# A Two-Helix Grip on a Restriction Enzyme Domain

The target is an N-terminal domain of a type I restriction enzyme R protein from Rhodospirillales. The binder is a 94-residue minibinder. Every structure and every verdict on binding below was computed, and nothing was measured.

Target: MNDEARLRRIAASANVTVEEVRAVEERLRAIPMEEFLTNIGFAPEEIVYDPVGHVWIVPDRQYKGPHRAILVIREDKRFICVEVKPEHLS

Starting binder: MSEERRRRFIRRLMKRMSSHLLRRAKRYLDDEDYEKVKRLIDRDPYNKSSAKKIFRILSKNAPKLPEELKEELIEMIIIYEINLDSLEDYEEED

In silico complex, binder last:
């Protein structure tokens, strides 16, 4: 029940049942991350999976700093912005 | 430091997702509700106040939506809470 309060909050916010929220979360968990990222606008060739960290990496094209920037996406769909020095990329 | 860029990216993502949903949901919404959501999405998407209003209006209409669109609304709320704010009022001010 560690997520029950969160599910109830989301269900209330959407005016739906907890069961409906749970079904959507299950679908989001099941979809391959590459498909999810492609659906929101990233080209498949831009997506790099890092098996050590179990994260997905895409370029952050909006960044103008002295290095490259990337977006790191966790399995739970949280996005993290990171600056990466070019020599650390393959 | 990167938090501002991250949040701006996520708000842009939420705007795109909700605009796509809104176009497909139009025939199922009251005209007044449609116009209010459209203004919120276009002008001031997904700061905490705006997000609450958008989700509240869409949720009011959720019983009228086909299942597929209801599921997309739920998905948007889940992604919002993961990446931006809990819809409970904790972080900033009341």
């Amino acid at each position: 029940m560690n997520d029950e309060a969160r599910l109830r909050r989301i269900a209330a916010s959407a005016n739906v049942t907890v069961e409906e929220v749970r079904a959507v979360e299950e679908r989001l968990r099941a979809i391959p991350m590459e498909e999810f990222l492609t659906n929101i606008g990233f080209a498949p060739e831009e997506i790099v999976y890092d098996p050590v960290g179990h994260v997905w990496i895409v370029p952050d094209r909006q960044y103008k700093g002295p290095h490259r920037a990337i977006l790191v996406i966790r399995e739970d769909k949280r996005f993290i912005c990171v600056e990466v020095k070019p020599e650390h990329l393959s | 430091m990167s938090e501002e860029r991250r949040r701006r990216f996520i708000r842009r993502l939420m705007k795109r997702m909700s605009s796509h949903l809104l176009r497909r949901a139009k025939r199922y919404l009251d005209d007044e509700d449609y116009e209010k959501v459209k203004r919120l999405i276009d002008r001031d998407p997904y700061n905490k106040s705006s997000a609450k209003k958008i989700f509240r209006i869409l949720s009011k209409n959720a019983p009228k939506l086909p299942e597929e669109l209801k599921e997309e609304l739920i998905e948007m709320i889940i992604i919002y809470e993961i990446n931006l704010d809990s819809l409970e009022d904790y972080e900033e001010e009341d």

## The site

The binder lays two helices on the target. Helix 1 runs along a strand surface (target Leu71 and Lys77 to Glu83) and nearby loops containing Asp60, Tyr63 and Phe42. Helix 4 lies against target helices that offer Ile10, Val21, Val24 and Leu28, ringed by charged residues such as Arg9, Glu20, Glu25 and Arg27. Ser59, in helix 3, meets the turn at target Ser13 to Asn15.

Each design below altered the reference, meaning the best binder so far. All edits are in the binder.

## R6P + I74H

Arg6, in helix 1, touched target Phe79 and Cys81 but sat near the like-charged Arg78. Ile74, in helix 4, nestled among target Val16, Glu20, Val21 and Val24.

When R6P + I74H was introduced into the reference, predicted binding to the target weakened, so the reference stood. Pro6 kept only Cys81. His74 gained a hydrogen bond to Glu20 but lost Val21 and Val24. The pose shifted, and Ser59 lost its contacts. A polar ring may suit the valines poorly, though the two edits cannot be separated.

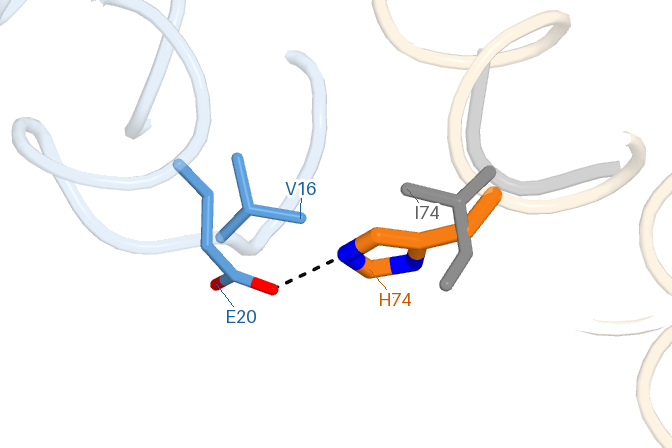
Close-up of I74H near target Val16 and Glu20, with the old side chain gray, the new one orange and target residues blue. Dashes in these pictures mark polar contacts in a single prediction; the text follows the consensus of the predictions, so the two can differ.

## F9M + R16H

Phe9 lay against target Phe42, Leu71 and Phe79. Further along helix 1, the Arg16 side chain hydrogen-bonded to the backbone of target Ile40.

The binder with F9M + R16H was expected to bind the target more avidly than the reference, and it became the new reference. Met9 reached Leu71, Phe79, Ile80 and Cys81. His16 kept the hydrogen bond and added contacts with Gly41 and Phe42. Arg12 now paired with target Asp60. Flexible methionine may follow the strand surface better than a rigid ring, but the credit is shared.

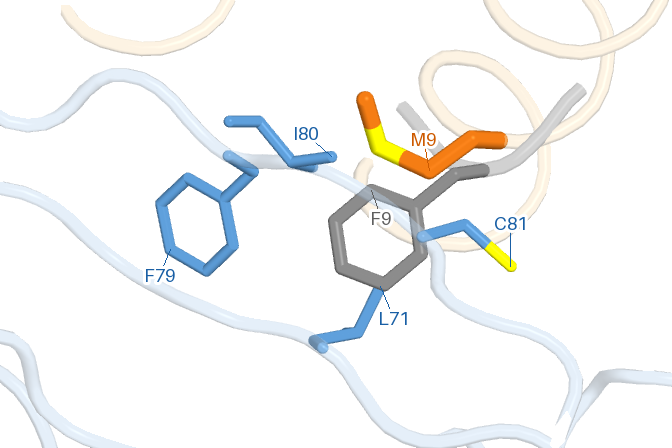
Close-up of F9M beside target Leu71, Phe79, Ile80 and Cys81.

## E72L + I77V

Both positions are in helix 4. Glu72 made only marginal contact with target Asn39, while Ile77 touched Ile10, Ser13 and Ala14.

For the binder in complex with the target, E72L + I77V was a predicted affinity-enhancing change, and it was carried forward. Leu72 now met target Ile40, while the smaller Val77 kept only Ile10. Glu75 lost Phe36. The new greasy contact at Ile40 may outweigh what was trimmed, but the pair was not tested apart.

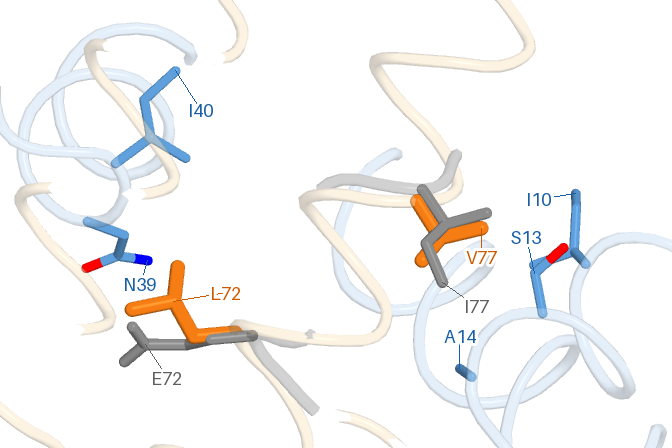
Close-up of E72L and I77V with target Ile10, Ser13, Ala14, Asn39 and Ile40.

## R6M + R12T

By now the Arg6 side chain hydrogen-bonded to the backbone of target Phe79, still near Arg78. Arg12 formed a salt bridge with Asp60 and lay against Gln62 and Tyr63.

Probably, R6M + R12T left the binder binding the target just as tightly, and the reference was kept. Met6 held no steady contact. Thr12 hydrogen-bonded to Asp60, and the binder's Arg8 swung in to form a salt bridge with the same residue. That replacement charge may explain the tolerance.

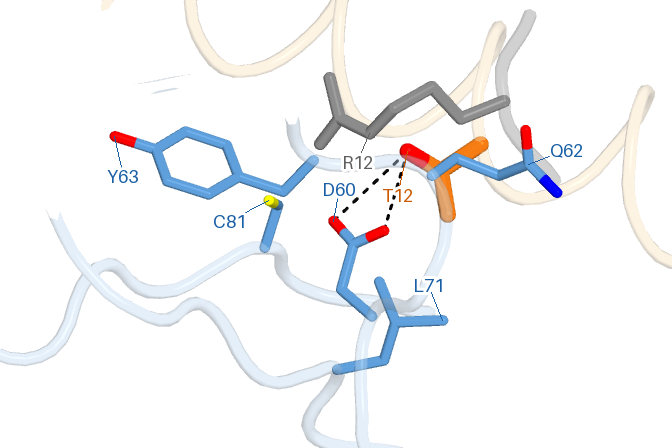
Close-up of R12T near target Asp60, Gln62, Tyr63, Leu71 and Cys81.

## M9Q + H20E

Met9 covered target Leu71, Phe79 and Cys81. His20, also in helix 1, hydrogen-bonded through its side chain to the backbone of Asn39 and touched Ile40 and Gly41.

In this binder, M9Q + H20E reduced predicted binding, and the reference stood. Gln9 made no steady contact. Glu20 stayed near Ile40 and Gly41 without the hydrogen bond, although the binder's Arg24 made one to the Asn39 backbone. A polar amide is probably a poor match for the hydrophobic strand surface, but H20E may also have contributed.

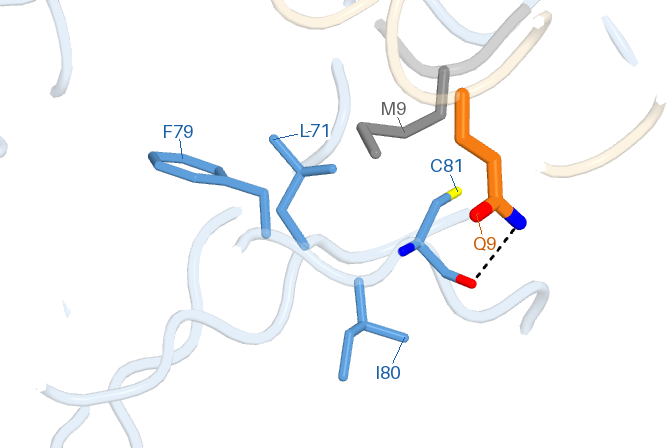
Close-up of M9Q near target Leu71, Phe79, Ile80 and Cys81.

## I79F

Ile79, in helix 4, rested against target Phe36 and Lys77.

When I79F was introduced into the reference, predicted binding to the target weakened greatly, and the edit was dropped. The new ring left both partners for the target's own Phe79. Nearby, Ile82 lost Lys77 and Arg78, and Asn83 lost its hydrogen bond to the Lys77 backbone. The larger side chain probably fits poorly here and disturbs its neighbors.

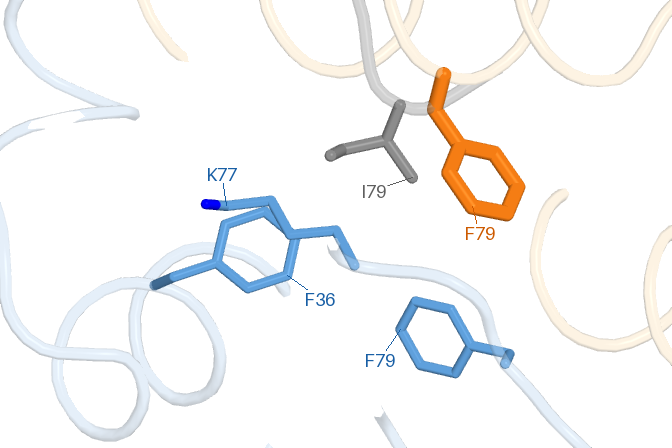
Close-up of I79F with target Phe36, Lys77 and Phe79.

## N83H

Near the end of helix 4, the Asn83 side chain hydrogen-bonded to the backbones of target Lys77 and Phe79.

The binder with N83H was expected to bind the target less avidly than the reference, which was retained. His83 kept the bond to Lys77 but not the one to Phe79, and it touched Arg78 and Phe79 instead. Arg12, His16 and Leu72 each lost a contact elsewhere. The missing hydrogen bond is a plausible cause.

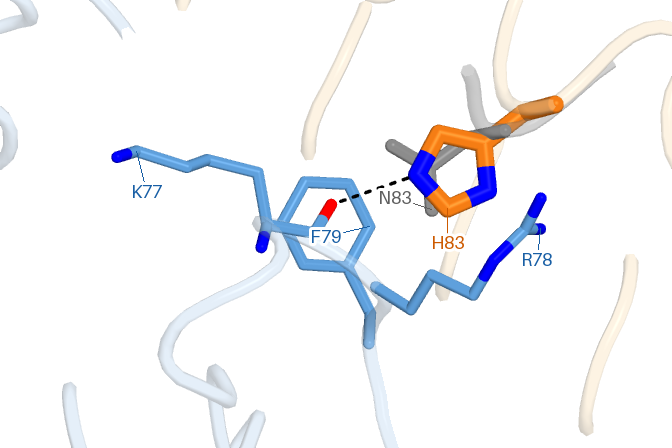
Close-up of N83H at target Lys77, Arg78 and Phe79.

## R6E + E75Y

Arg6 hydrogen-bonded to the Phe79 backbone, near target Arg78. Glu75, in helix 4, formed a salt bridge with target Arg27 and touched Leu28.

For the binder in complex with the target, R6E + E75Y was a strongly affinity-reducing change by prediction, and the reference stood. Glu6 found no steady partner. Tyr75 contacted Val24, Leu28 and Asn39 but could not replace the charge pairing with Arg27, which may have mattered. The loss cannot be assigned to either edit.

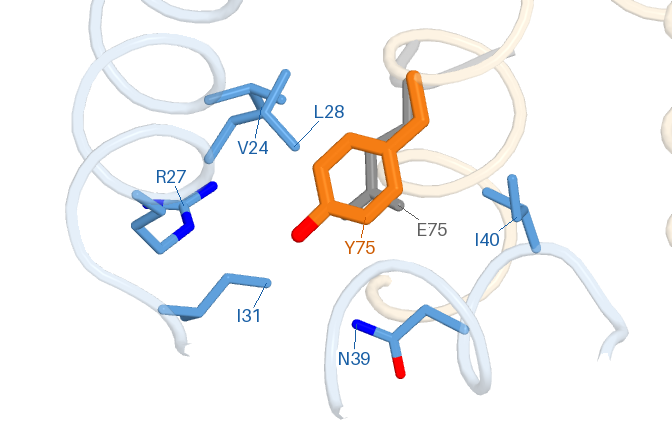
Close-up of E75Y with target Val24, Arg27, Leu28, Ile31, Asn39 and Ile40.

## M17Y + S59W

Met17, in helix 1, touched target Ile40. Ser59 sat against Ala14 and Asn15, with a backbone hydrogen bond to Asn15.

Probably, M17Y + S59W left the binder binding the target much less tightly, and it was set aside. Tyr17 still met Ile40, but Trp59 kept only Ala14. Farther off, Lys70 lost its salt bridge with Glu20, Met9 lost Leu71, and Leu72 lost Ile40. Tryptophan's bulk may be too much for the close approach at Ser59, though M17Y was not tested alone.

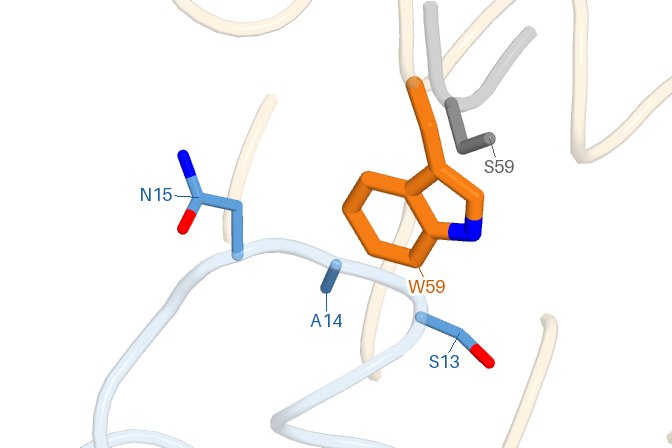
Close-up of S59W at target Ser13, Ala14 and Asn15.

## R6E + I82F

Arg6 was again bonded to the Phe79 backbone. Ile82, in helix 4, lay over target Lys77 and Arg78.

In this binder, R6E + I82F reduced predicted binding, and the reference stayed. Glu6 touched Phe79 without the hydrogen bond. Phe82 kept Arg78 but lost Lys77, and Asn83 lost its bond to the Phe79 backbone. The larger ring may have unsettled this edge, but either edit could be responsible.

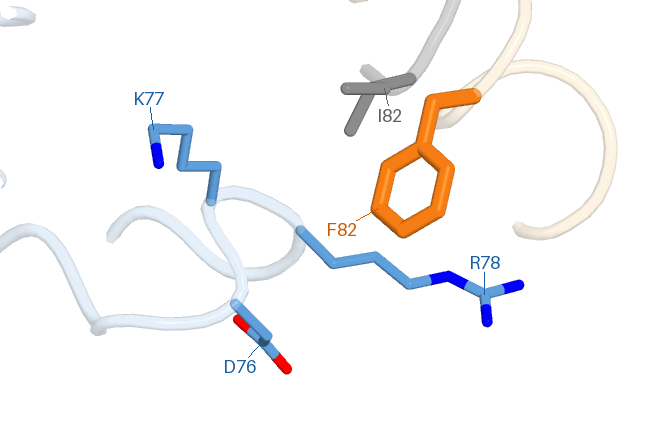
Close-up of I82F near target Asp76, Lys77 and Arg78.

## I74P + V77F

Ile74 touched target Val16, Val21 and Val24. One turn on, Val77 touched Ile10.

When I74P + V77F was introduced into the reference, predicted binding to the target weakened sharply, and neither edit was kept. Pro74 only grazed Val24, and Phe77 only grazed Ser13 and Ala14. The salt bridges from Lys70 to Glu20 and from Glu81 to Arg9 vanished. Proline tends to disrupt helices, which may be part of the cause.

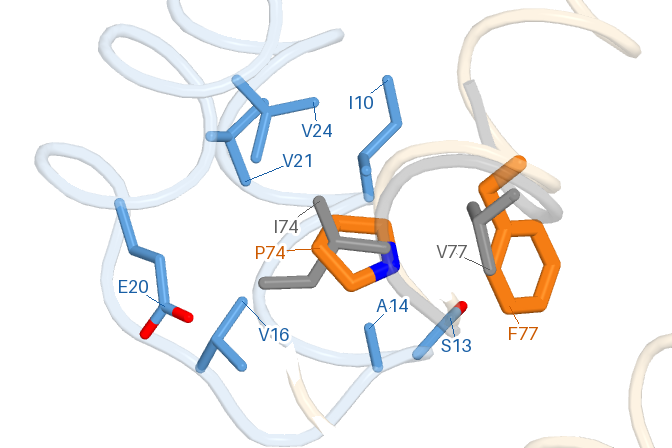
Close-up of I74P and V77F with target Ile10, Ser13, Ala14, Val16, Glu20, Val21 and Val24.

## I78K

Ile78, in the middle of helix 4, touched target Ile10, Val24, Glu25 and Leu28.

The binder with I78K was expected to bind the target far less avidly than the reference, which stood. Lys78 formed a salt bridge with Glu25 but lost Val24 and Leu28 and came near the like-charged Lys77. New salt bridges from Glu67 and Glu75 did not rescue it. A charged side chain is probably costly in this largely hydrophobic spot.

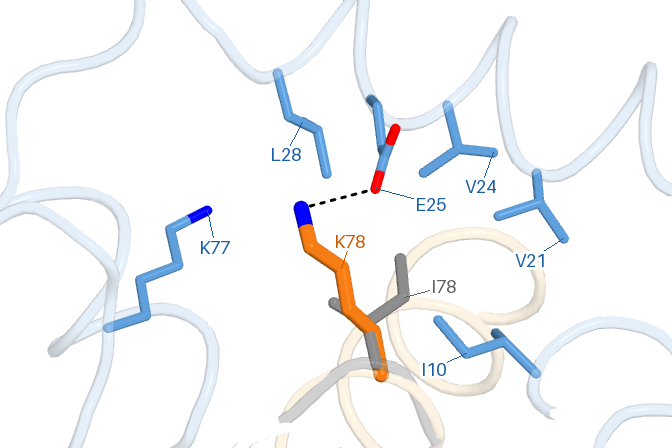
Close-up of I78K with target Ile10, Val21, Val24, Glu25, Leu28 and Lys77.

## H16W + I78R

His16 hydrogen-bonded to the Ile40 backbone and touched target Gly41 and Phe42. Ile78 held the same hydrophobic contacts as before.

For the binder in complex with the target, H16W + I78R was a strongly affinity-reducing change by prediction, and the reference was unchanged. Trp16 touched Ile40 and Gly41 but lost the hydrogen bond. The binder's new Arg78 paired with Glu25, lost Val24 and Leu28, and approached Lys77. Placing charge among hydrophobic partners again seems a likely factor, with H16W's share unknown.

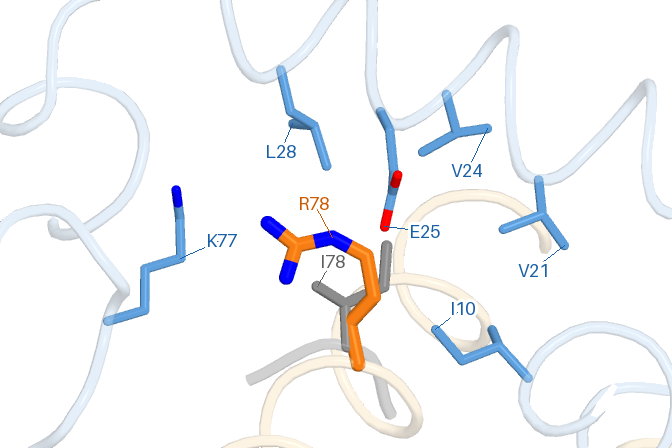
Close-up of I78R with target Ile10, Val21, Val24, Glu25, Leu28 and Lys77.

## S59N + E71D

Ser59 touched target Ala14 and Asn15 and made its backbone hydrogen bond to Asn15. Glu71, in helix 4, lay against Val24.

Probably, S59N + E71D left the binder binding the target just as tightly, so the reference did not change. Asn59 kept both neighbors but not the hydrogen bond. Asp71 exchanged Val24 for a salt bridge with Arg27. These gains and losses may roughly cancel.

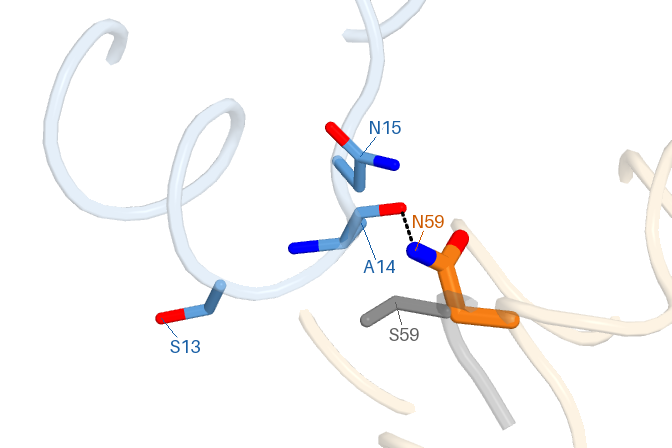
Close-up of S59N at target Ser13, Ala14 and Asn15.

## E81Y

Glu81, in helix 4, formed a salt bridge with target Arg9 and touched Ile10.

In this binder, E81Y boosted predicted binding, and it became the new reference. Tyr81 gave up the salt bridge and Ile10, but it lay against Arg9 and hydrogen-bonded to Ser13. Tyrosine combines a broad ring with a polar hydroxyl, which may suit this mixed surface better than charge alone.

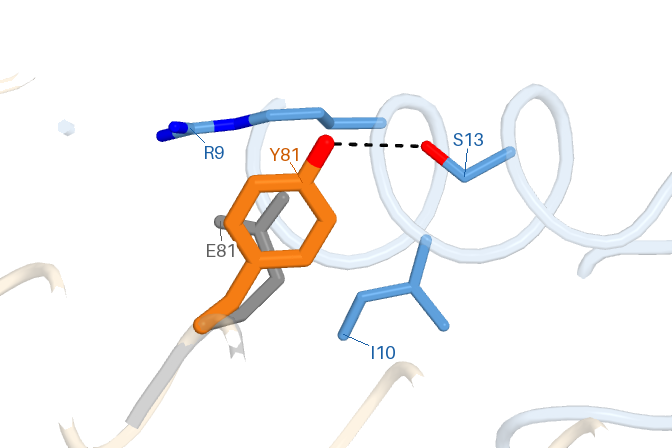
Close-up of E81Y with target Arg9, Ile10 and Ser13.

## H20L

His20 hydrogen-bonded to the Asn39 backbone and touched target Ile40 and Gly41.

When H20L was introduced into the reference, predicted binding to the target weakened greatly, and the edit was rejected. Leu20 merely grazed Asn39. Lys15, His16 and Leu72 also lost contacts with Gln62, Phe42 and Ile40. Leucine's side chain cannot form the lost hydrogen bond, a likely part of the cost.

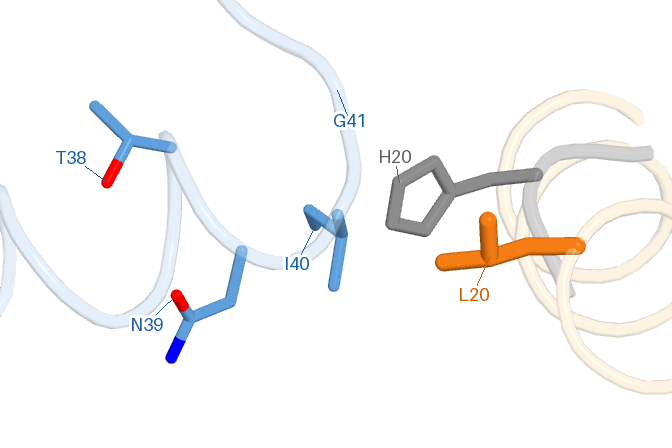
Close-up of H20L near target Thr38, Asn39, Ile40 and Gly41.

## R12A + H20E

Arg12 formed its salt bridge with Asp60 and covered target Gln62 and Tyr63. His20 was bonded to the Asn39 backbone.

The binder with R12A + H20E was expected to bind the target less avidly than the reference, which remained in place. Ala12 touched only Ile70, and Glu20 only Gly41. The pose shifted, and Met9 lost Leu71 and Phe79. Alanine cannot replace arginine's charge or reach, but the two edits' effects are mixed.

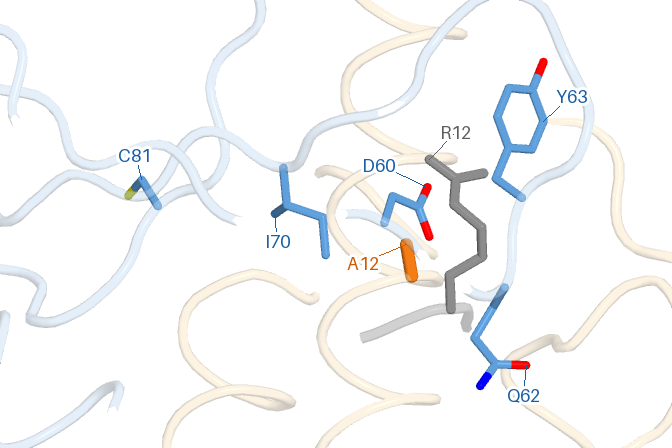
Close-up of R12A with target Asp60, Gln62, Tyr63, Ile70 and Cys81.

## R5Y + Y90W

Arg5, near the start of helix 1, formed a salt bridge with target Glu83. Tyr90, in the loop after helix 4, had no steady contact.

For the binder in complex with the target, R5Y + Y90W was an affinity-reducing change by prediction, and the reference stood. Tyr5 only grazed Glu83, and Trp90 only grazed Met1 and Arg9. Losing the salt bridge is the likelier cause, though the edits were not separated.

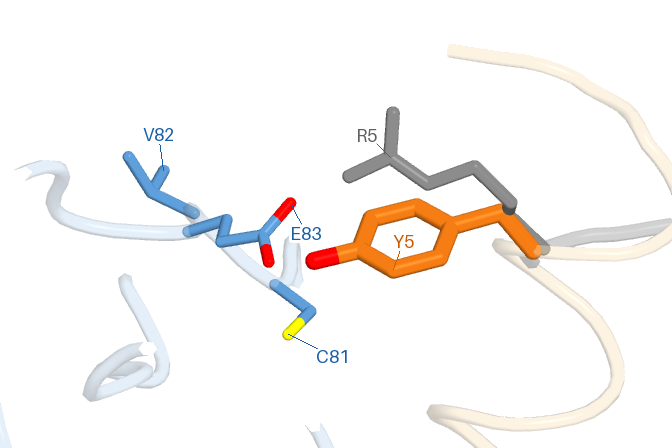
Close-up of R5Y beside target Cys81, Val82 and Glu83.

## The final design

The overall best is the starting binder with F9M + R16H + E72L + I77V + E81Y. It is predicted to bind far better than the start.

Final binder: MSEERRRRMIRRLMKHMSSHLLRRAKRYLDDEDYEKVKRLIDRDPYNKSSAKKIFRILSKNAPKLPEELKELLIEMVIIYYINLDSLEDYEEED

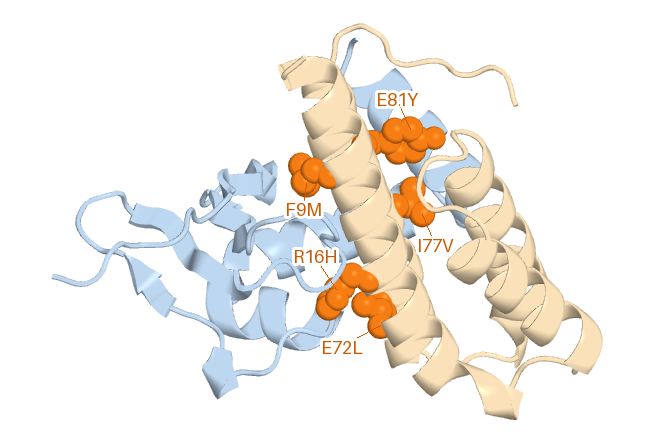
The whole final complex, with the target pale blue, the binder pale orange and the side chains that differ from the start as orange spheres.

## What this target wants from a binder

The predictions favor a hydrophobic core on helix 4. Position 78 should stay uncharged and greasy: lysine alone was very costly, and arginine failed in a pair. Isoleucine at 74 is also favored, since histidine and proline both appeared in weaker pairs. Position 79 favors isoleucine over phenylalanine. Leucine at 72 and compact valine at 77 arrived together in a better design, so their shares are unknown.

Around that core, the predictions favor tyrosine at 81, facing Arg9 and Ser13, and asparagine at 83, bonded to the target's strand backbone.

On helix 1, they favor methionine at 9 against the strand, and histidine at 16 and 20 bonded to the backbones of Ile40 and Asn39. Leucine at 20 was clearly poor, and glutamate there appeared only in weaker pairs. Positive charge facing Asp60 and Glu83 looks useful, although threonine at 12 was tolerated alongside R6M.

What to avoid, on these predictions, is charge in the hydrophobic center, proline within the helices, and added bulk where the fit is close. Where edits were tested only in pairs, these remain leads rather than rules.